A tryptophan sits among the helices of this target, a WXG100 family type VII secretion target from Bacteroides. It belongs to a long strip of aromatic and aliphatic side chains bordered by charged ones.

Target sequence: MAWGDPTSLKFDVSEISKMRTQIQNTSKDLASFKTTLLQEVENLKNNWKTPAGKKFTEEVDTDWAKQVDKYITIIDAVDELLEVAEKSYREVEEEVNKVSF

The starting design was a three-helix minibinder of 93 residues: SDIAEKLIKYYGEQKKKVDEEIKKLRAEIEKSGGDDEDLKVNLAILIIIAFAINFLYLLAKPLKAAKNGDEELFEKLFKEEKKLMKEFEKFLS

This is the structural model for those sequences.
Amino acid sequence: MAWGDPTSLKFDVSEISKMRTQIQNTSKDLASFKTTLLQEVENLKNNWKTPAGKKFTEEVDTDWAKQVDKYITIIDAVDELLEVAEKSYREVEEEVNKVSF
Amino acid sequence: SDIAEKLIKYYGEQKKKVDEEIKKLRAEIEKSGGDDEDLKVNLAILIIIAFAINFLYLLAKPLKAAKNGDEELFEKLFKEEKKLMKEFEKFLS
């Protein structure tokens, strides 16, 4: 008889999995957006050569690309933490399910 | 044809959805009297997702301003994006 019931928590394995899906989709969106942004910057370099255009393209190449990478790194770290939590809850569920008459 | 407008529409819709989920979760936490730590963890994760979506949304807007040649709007949107980055770093600290 288990002292702790995994279902006594406010969320279960399926809720953790849903949050992981949202986080993984956000990470993919950030990576895809970074690729799209860099491609548009290459196009703009040829067509927008004013001081503002030069500033924009330089800031994208240096500051914004690095900040997108920081967001991806943080979001992936959160997903890794949720992966550990999800595995732990699944292992408890598997042990409970193995108990039979 | 205009990738910036497609991105603004998409991330605008995603921002709206996440903001609604946050609103619902804050209401659930309030009903529980603020003692539900699992709900607070979920809220923190949703807030992180919301920061990322807002960042993507604010990146798409200056791209559109740049493509339209609107220098003044571009500089304004750039400042808003840098402010959001500072808020995110503060939230994480």

Every structure and binding outcome described here was computed, and none was measured.

At the start, that tryptophan, the target's W64, met binder residues L59, F78 and E81. The binder's second helix ran along the hydrophobic strip, with the first and third helices adding contacts.

## Round 1: position 71

The mutation E71->D shortened a glutamate in the binder's third helix that only grazed target W48, T50 and A52. Predicted binding was reduced, and the starting design was retained. The variant could not be placed reliably on the target, so no contacts explained the loss.

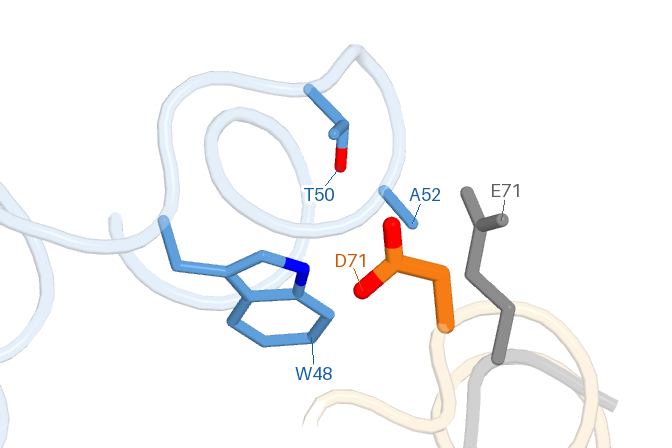
E71->D is overlaid on the earlier design's pose, with the old side chain gray, the new one orange, and target W48, T50 and A52 blue. Dashes in these pictures mark polar contacts in a single prediction; the description keeps to bonds found in a majority of the models.

## Round 2: position 56

In the binder's second helix, L56->M replaced a leucine lying against target L30 and F33. Predicted binding improved greatly, and this became the best design so far. Methionine kept both partners and also reached target D29. Elsewhere, binder F74 met target W64, and binder E89 formed a salt bridge with target K70. A flexible, unbranched side chain probably let the helices settle together more closely.

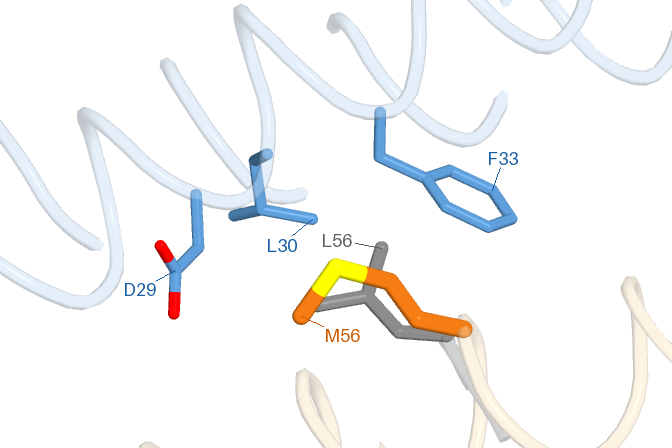
L56->M is shown with target D29, L30 and F33.

## Round 3: positions 55 and 75

F55->Y/E75->Q changed a second-helix phenylalanine resting on target Q67, V68 and Y71, and a third-helix glutamate touching target F56. The pair was expected to hurt binding and was dropped. Tyrosine kept the same neighbours, but glutamine made no lasting contact, and binder F74 lost target W64. Burying a hydroxyl or removing the charge could have been responsible.

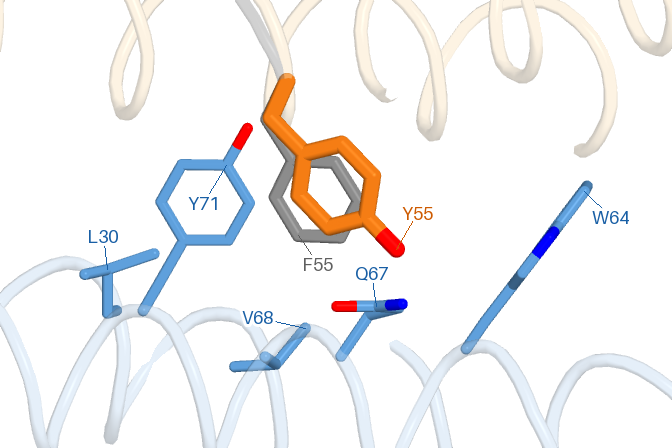
F55->Y appears among target W64, Q67, V68 and Y71.

## Round 4: position 10

Y10->F removed the hydroxyl from a first-helix tyrosine that lightly brushed target D29. By the model, the variant was far less likely to bind, so tyrosine stayed. Phenylalanine had no steady partner, and binder A52 lost target L30 and Y71. The hydroxyl may have offered the aspartate a polar interaction more useful than the faint contact suggested.

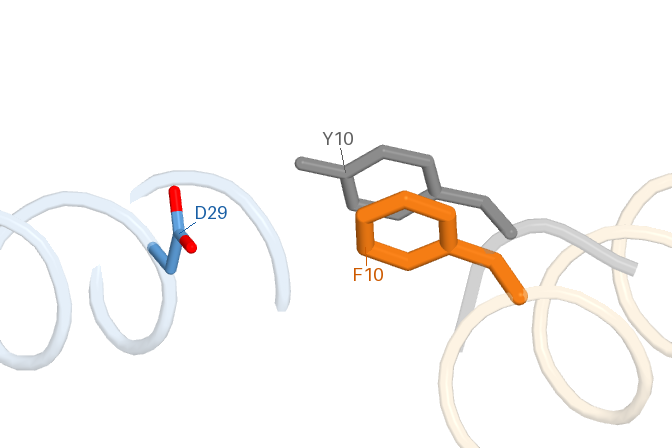
Y10->F is drawn beside target D29.

## Round 5: position 88

Near the end of the binder's third helix, F88->W enlarged a ring lying against target Y71 and I74. The mutation reduced predicted binding and was discarded. Tryptophan touched only Y71, and binder M85 lost target K70, suggesting that the larger ring fitted this patch less well.

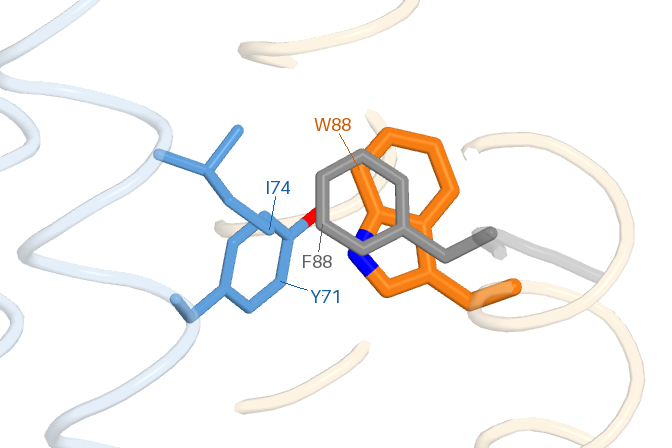
F88->W is shown with target Y71 and I74.

## Round 6: positions 63 and 67

L63->F/K67->Y put aromatic rings at the end of the binder's second helix. The leucine had touched target E40, while the lysine had formed a salt bridge with it and contacted target L44. Predicted binding fell sharply, and neither mutation was kept. No dependable pose emerged. Tyrosine could not replace the positive charge, and added bulk may also have interfered.

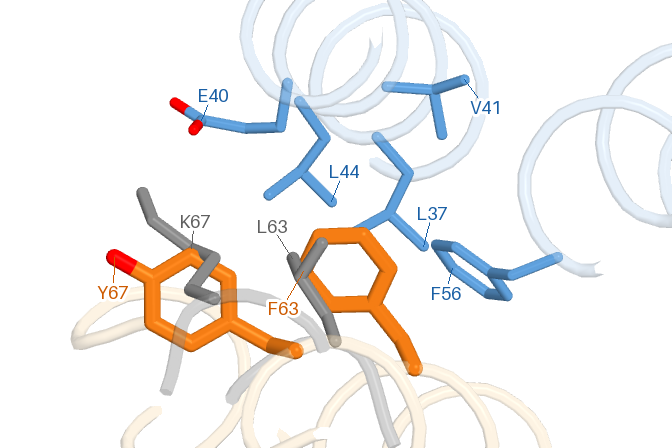
L63->F/K67->Y appears with target L37, E40, L44 and F56.

## Round 7: position 74

F74->W altered a third-helix phenylalanine nestled among target W48, F56 and W64. It was expected to hurt binding and was set aside. The new ring contacted target K55 and F56 but left both tryptophans. It was perhaps too broad for the original niche, and a new salt bridge from binder E75 to target K55 apparently did not compensate.

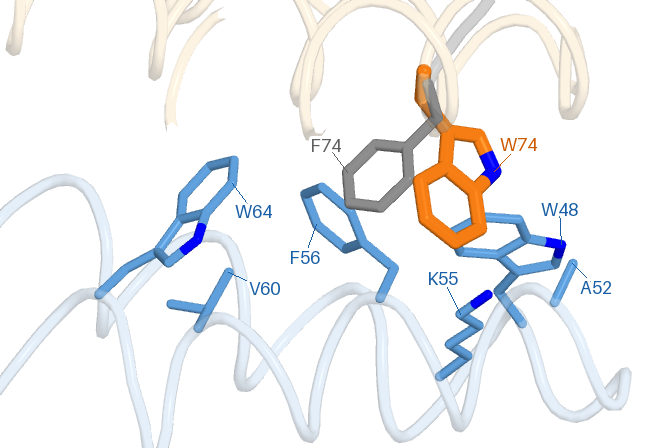
F74->W is drawn among target W48, K55, F56 and W64.

## Round 8: positions 3 and 52

I3->R/A52->R replaced a first-helix isoleucine touching target T36 and E40, and a second-helix alanine against target L30 and Y71. The model made binding much less likely, and the pair was rejected. The complex had no trustworthy arrangement. A long, charged arginine plausibly could not fit the alanine's hydrophobic space, although neither mutation was tested alone.

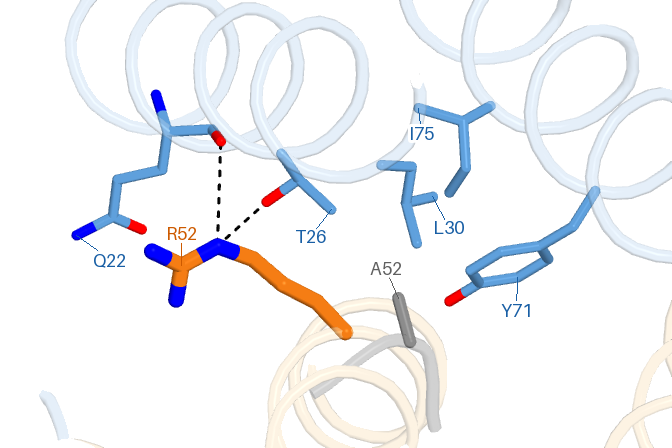
A52->R is shown with target T26, L30, Y71 and I75.

## Round 9: position 55

F55->I exchanged the binder ring contacting target Q67, V68 and Y71 for a smaller, branched side chain. Predicted binding declined, so phenylalanine remained. Isoleucine reached only Y71, which binder A52 no longer touched. Together with round 3, this suggested a preference for a ring with phenylalanine's reach and perhaps no polar tip.

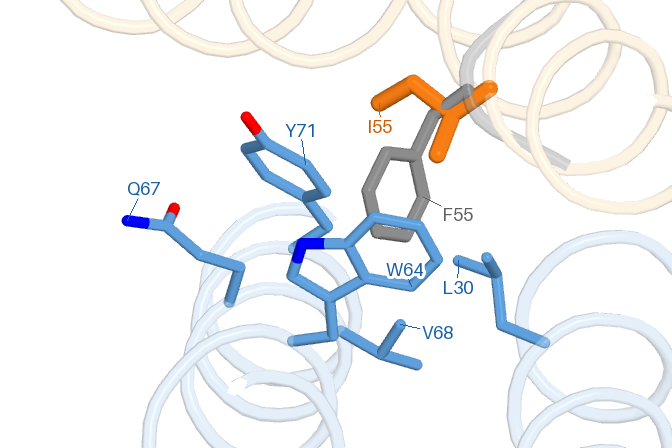
F55->I appears beside target Q67, V68 and Y71.

## Round 10: positions 63 and 66

In the binder's second helix, L63->N/A66->I changed the leucine beside target E40 and an alanine against target L44 and W48. This combination was expected to hurt binding badly and was not carried forward. Its pose was too uncertain to interpret. Asparagine is polar and poorly suited to helices, while isoleucine needs more room than alanine, so either could have disturbed the packing.

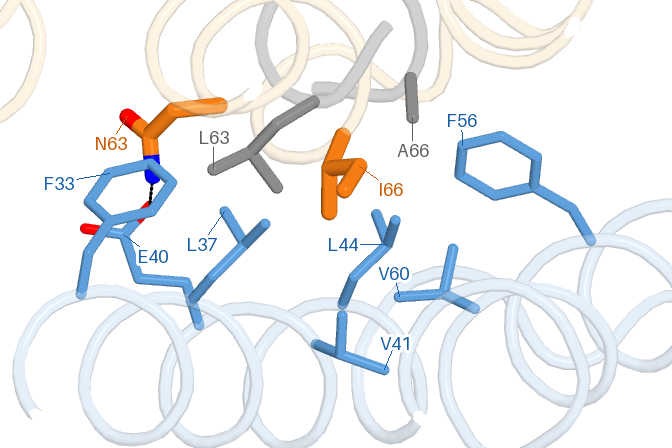
L63->N/A66->I is drawn with target L37, E40, L44 and F56.

## Round 11: positions 38 and 85

D38->A/M85->R removed a second-helix aspartate hydrogen-bonded to the backbone of target K10 and F11, and a third-helix methionine lying on target K70 and Y71. The variant was more likely to bind, by the model, and became the best design so far. Alanine still touched F11, while arginine formed a salt bridge with target D63 and leaned on target Q67. Binder F51 also gained target Y71. The new charge pair was a plausible benefit, but its effect was not isolated.

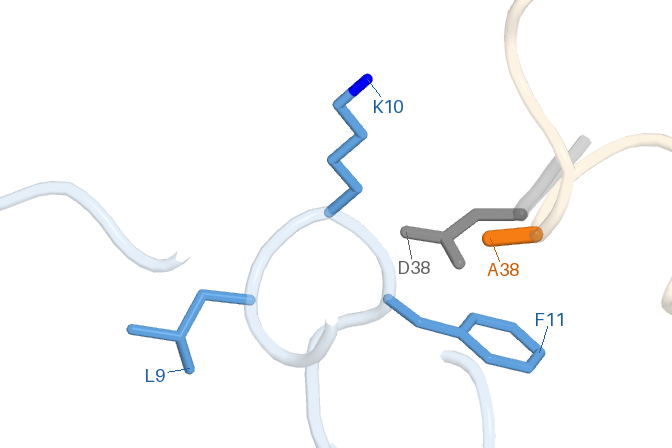
D38->A is shown beside target L9, K10 and F11.

## Round 12: positions 45 and 56

I45->V/M56->W made two changes in the binder's second helix, where isoleucine touched target V78 and L82, and methionine touched target D29, L30 and F33. Predicted binding was greatly reduced, and both mutations were discarded. The model found no convincing placement. Tryptophan may have overfilled a space suited to methionine, or valine may have fallen short of its partners.

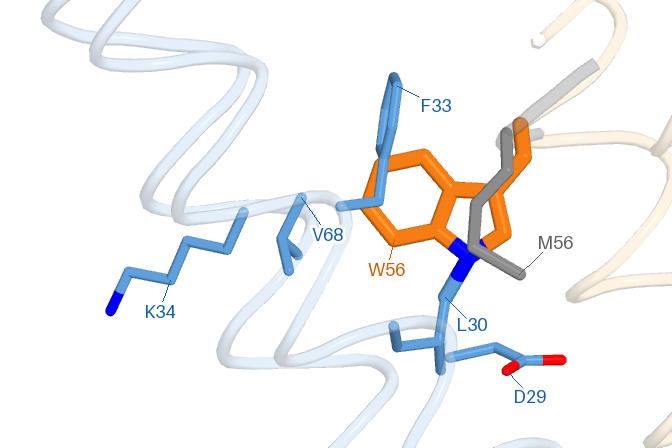
M56->W appears among target D29, L30 and F33.

## Round 13: positions 62 and 74

P62->A/F74->Y replaced a second-helix proline against target W64 and the binder phenylalanine then touching target W48 and F56. The pair was expected to help binding and gave the new best design so far. Alanine contacted target F56 and W64, and tyrosine met both of these plus target A52 and K55. Binder F55 also reached W64. Removing proline may have regularized the helix, while tyrosine may have extended the packing without tryptophan's width. The gain belonged to the pair.

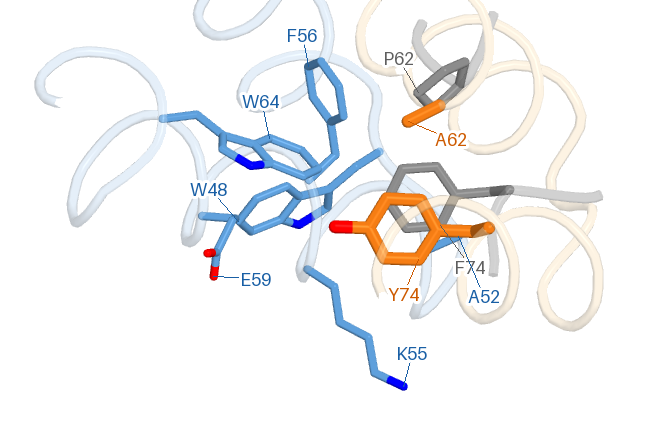
P62->A/F74->Y is drawn with target A52, K55, F56 and W64.

## Round 14: position 71

E71->D was tried again, now that the binder's glutamate lay against target P51 and A52 and hydrogen-bonded to the latter's backbone. Predicted binding was essentially unchanged, and glutamate was retained. Aspartate preserved the hydrogen bond and the P51 contact. The contrast with round 1 suggested that the intervening mutations had made a shorter side chain tolerable.

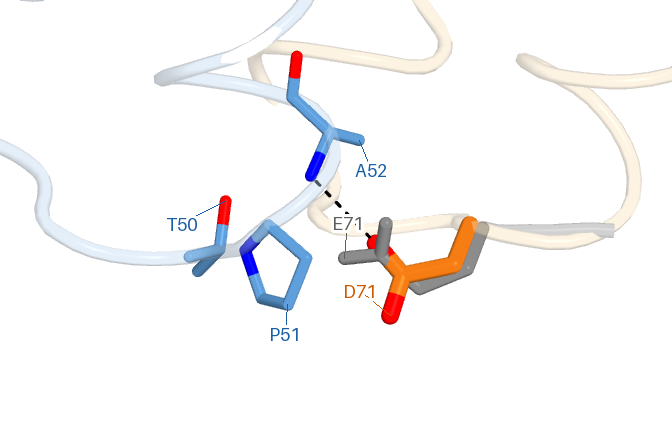
E71->D is shown with target T50, P51 and A52.

## Round 15: positions 21 and 88

E21->L/F88->D changed a first-helix glutamate hydrogen-bonded to target Q22 and the binder ring covering target Y71 and I74. A large drop in predicted binding ruled the pair out. Leucine found no consistent partner. Aspartate touched and hydrogen-bonded to Y71 but lost I74, and binder M56 lost target D29. The new bond probably could not repay the loss of both the ring and the Q22 bond.

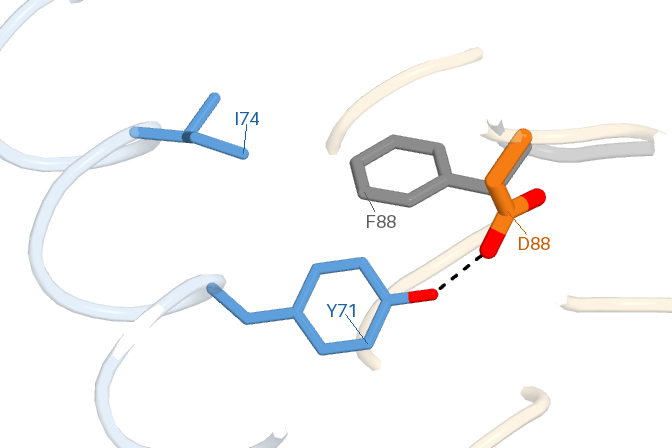
F88->D appears beside target Y71 and I74.

## Round 16: positions 74 and 78

Y74->F/F78->Y moved a hydroxyl one turn along the binder's third helix. Y74 had contacted target A52, K55, F56 and W64, and F78 had contacted target E59 and W64. By the model, binding was about equally likely, so the best design so far stood. F74 met target W48, F56 and W64, while Y78 touched target F56 and V60 and hydrogen-bonded to E59. Binder F55 lost W64, and gains and losses seemed to balance.

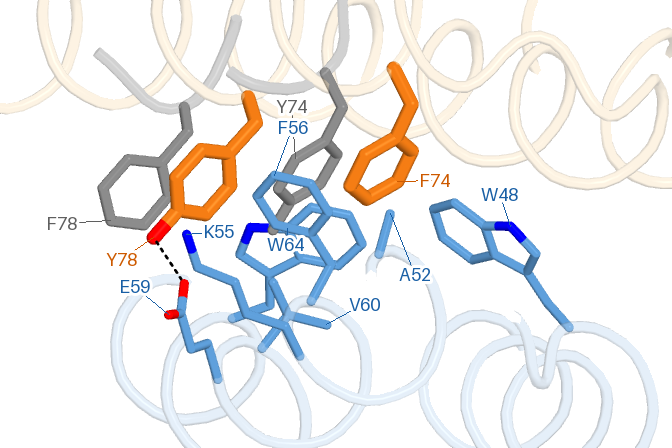
Y74->F/F78->Y is drawn among target W48, F56, E59, V60 and W64.

## What the predictions favored

The best design overall came from round 13 and carried D38->A/L56->M/P62->A/F74->Y/M85->R. Its predicted binding was much improved over the start, and its interface was modelled with confidence.

Final sequence: SDIAEKLIKYYGEQKKKVDEEIKKLRAEIEKSGGDDEALKVNLAILIIIAFAINFMYLLAKALKAAKNGDEELYEKLFKEEKKLRKEFEKFLS

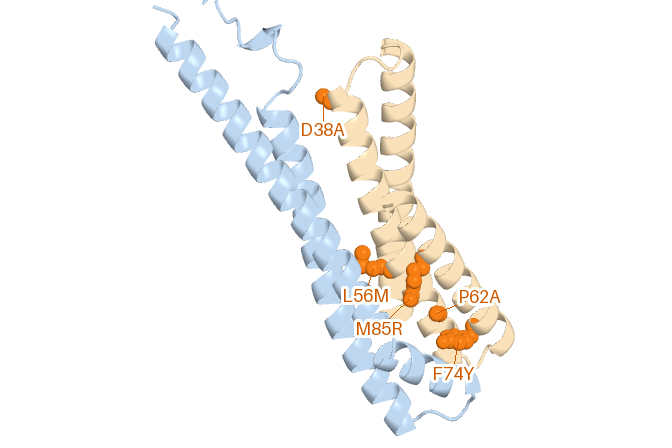
The final complex shows the target in pale blue and the binder in pale orange, with side chains changed from the start as orange spheres.

The predictions favored a hydrophobic face with carefully sized side chains. The clearest preference was for flexible methionine at binder position 56, against target L30 and F33. Phenylalanines at binder positions 55 and 88 suited the surface around target Y71. Near target F56 and W64, the favored binder combined alanine at 62 with single aromatic rings at 74 and 78.

Along the borders, the predictions favored polar partners, notably binder Y10, which hydrogen-bonded to target D29 in the final complex. That design also paired binder E21 with target Q22, and binder K67, R85 and E89 with target E40, D63 and K70, respectively, although none of these pairings was tested alone.

The binder substitutions to avoid, by the model, were tryptophan at 74 or 88, isoleucine at 55 and phenylalanine at 10. Paired mutations argued less directly against extra bulk at 52, 56, 63 and 66, against charge at 52 or 88, and against giving up the lysine that faced target E40.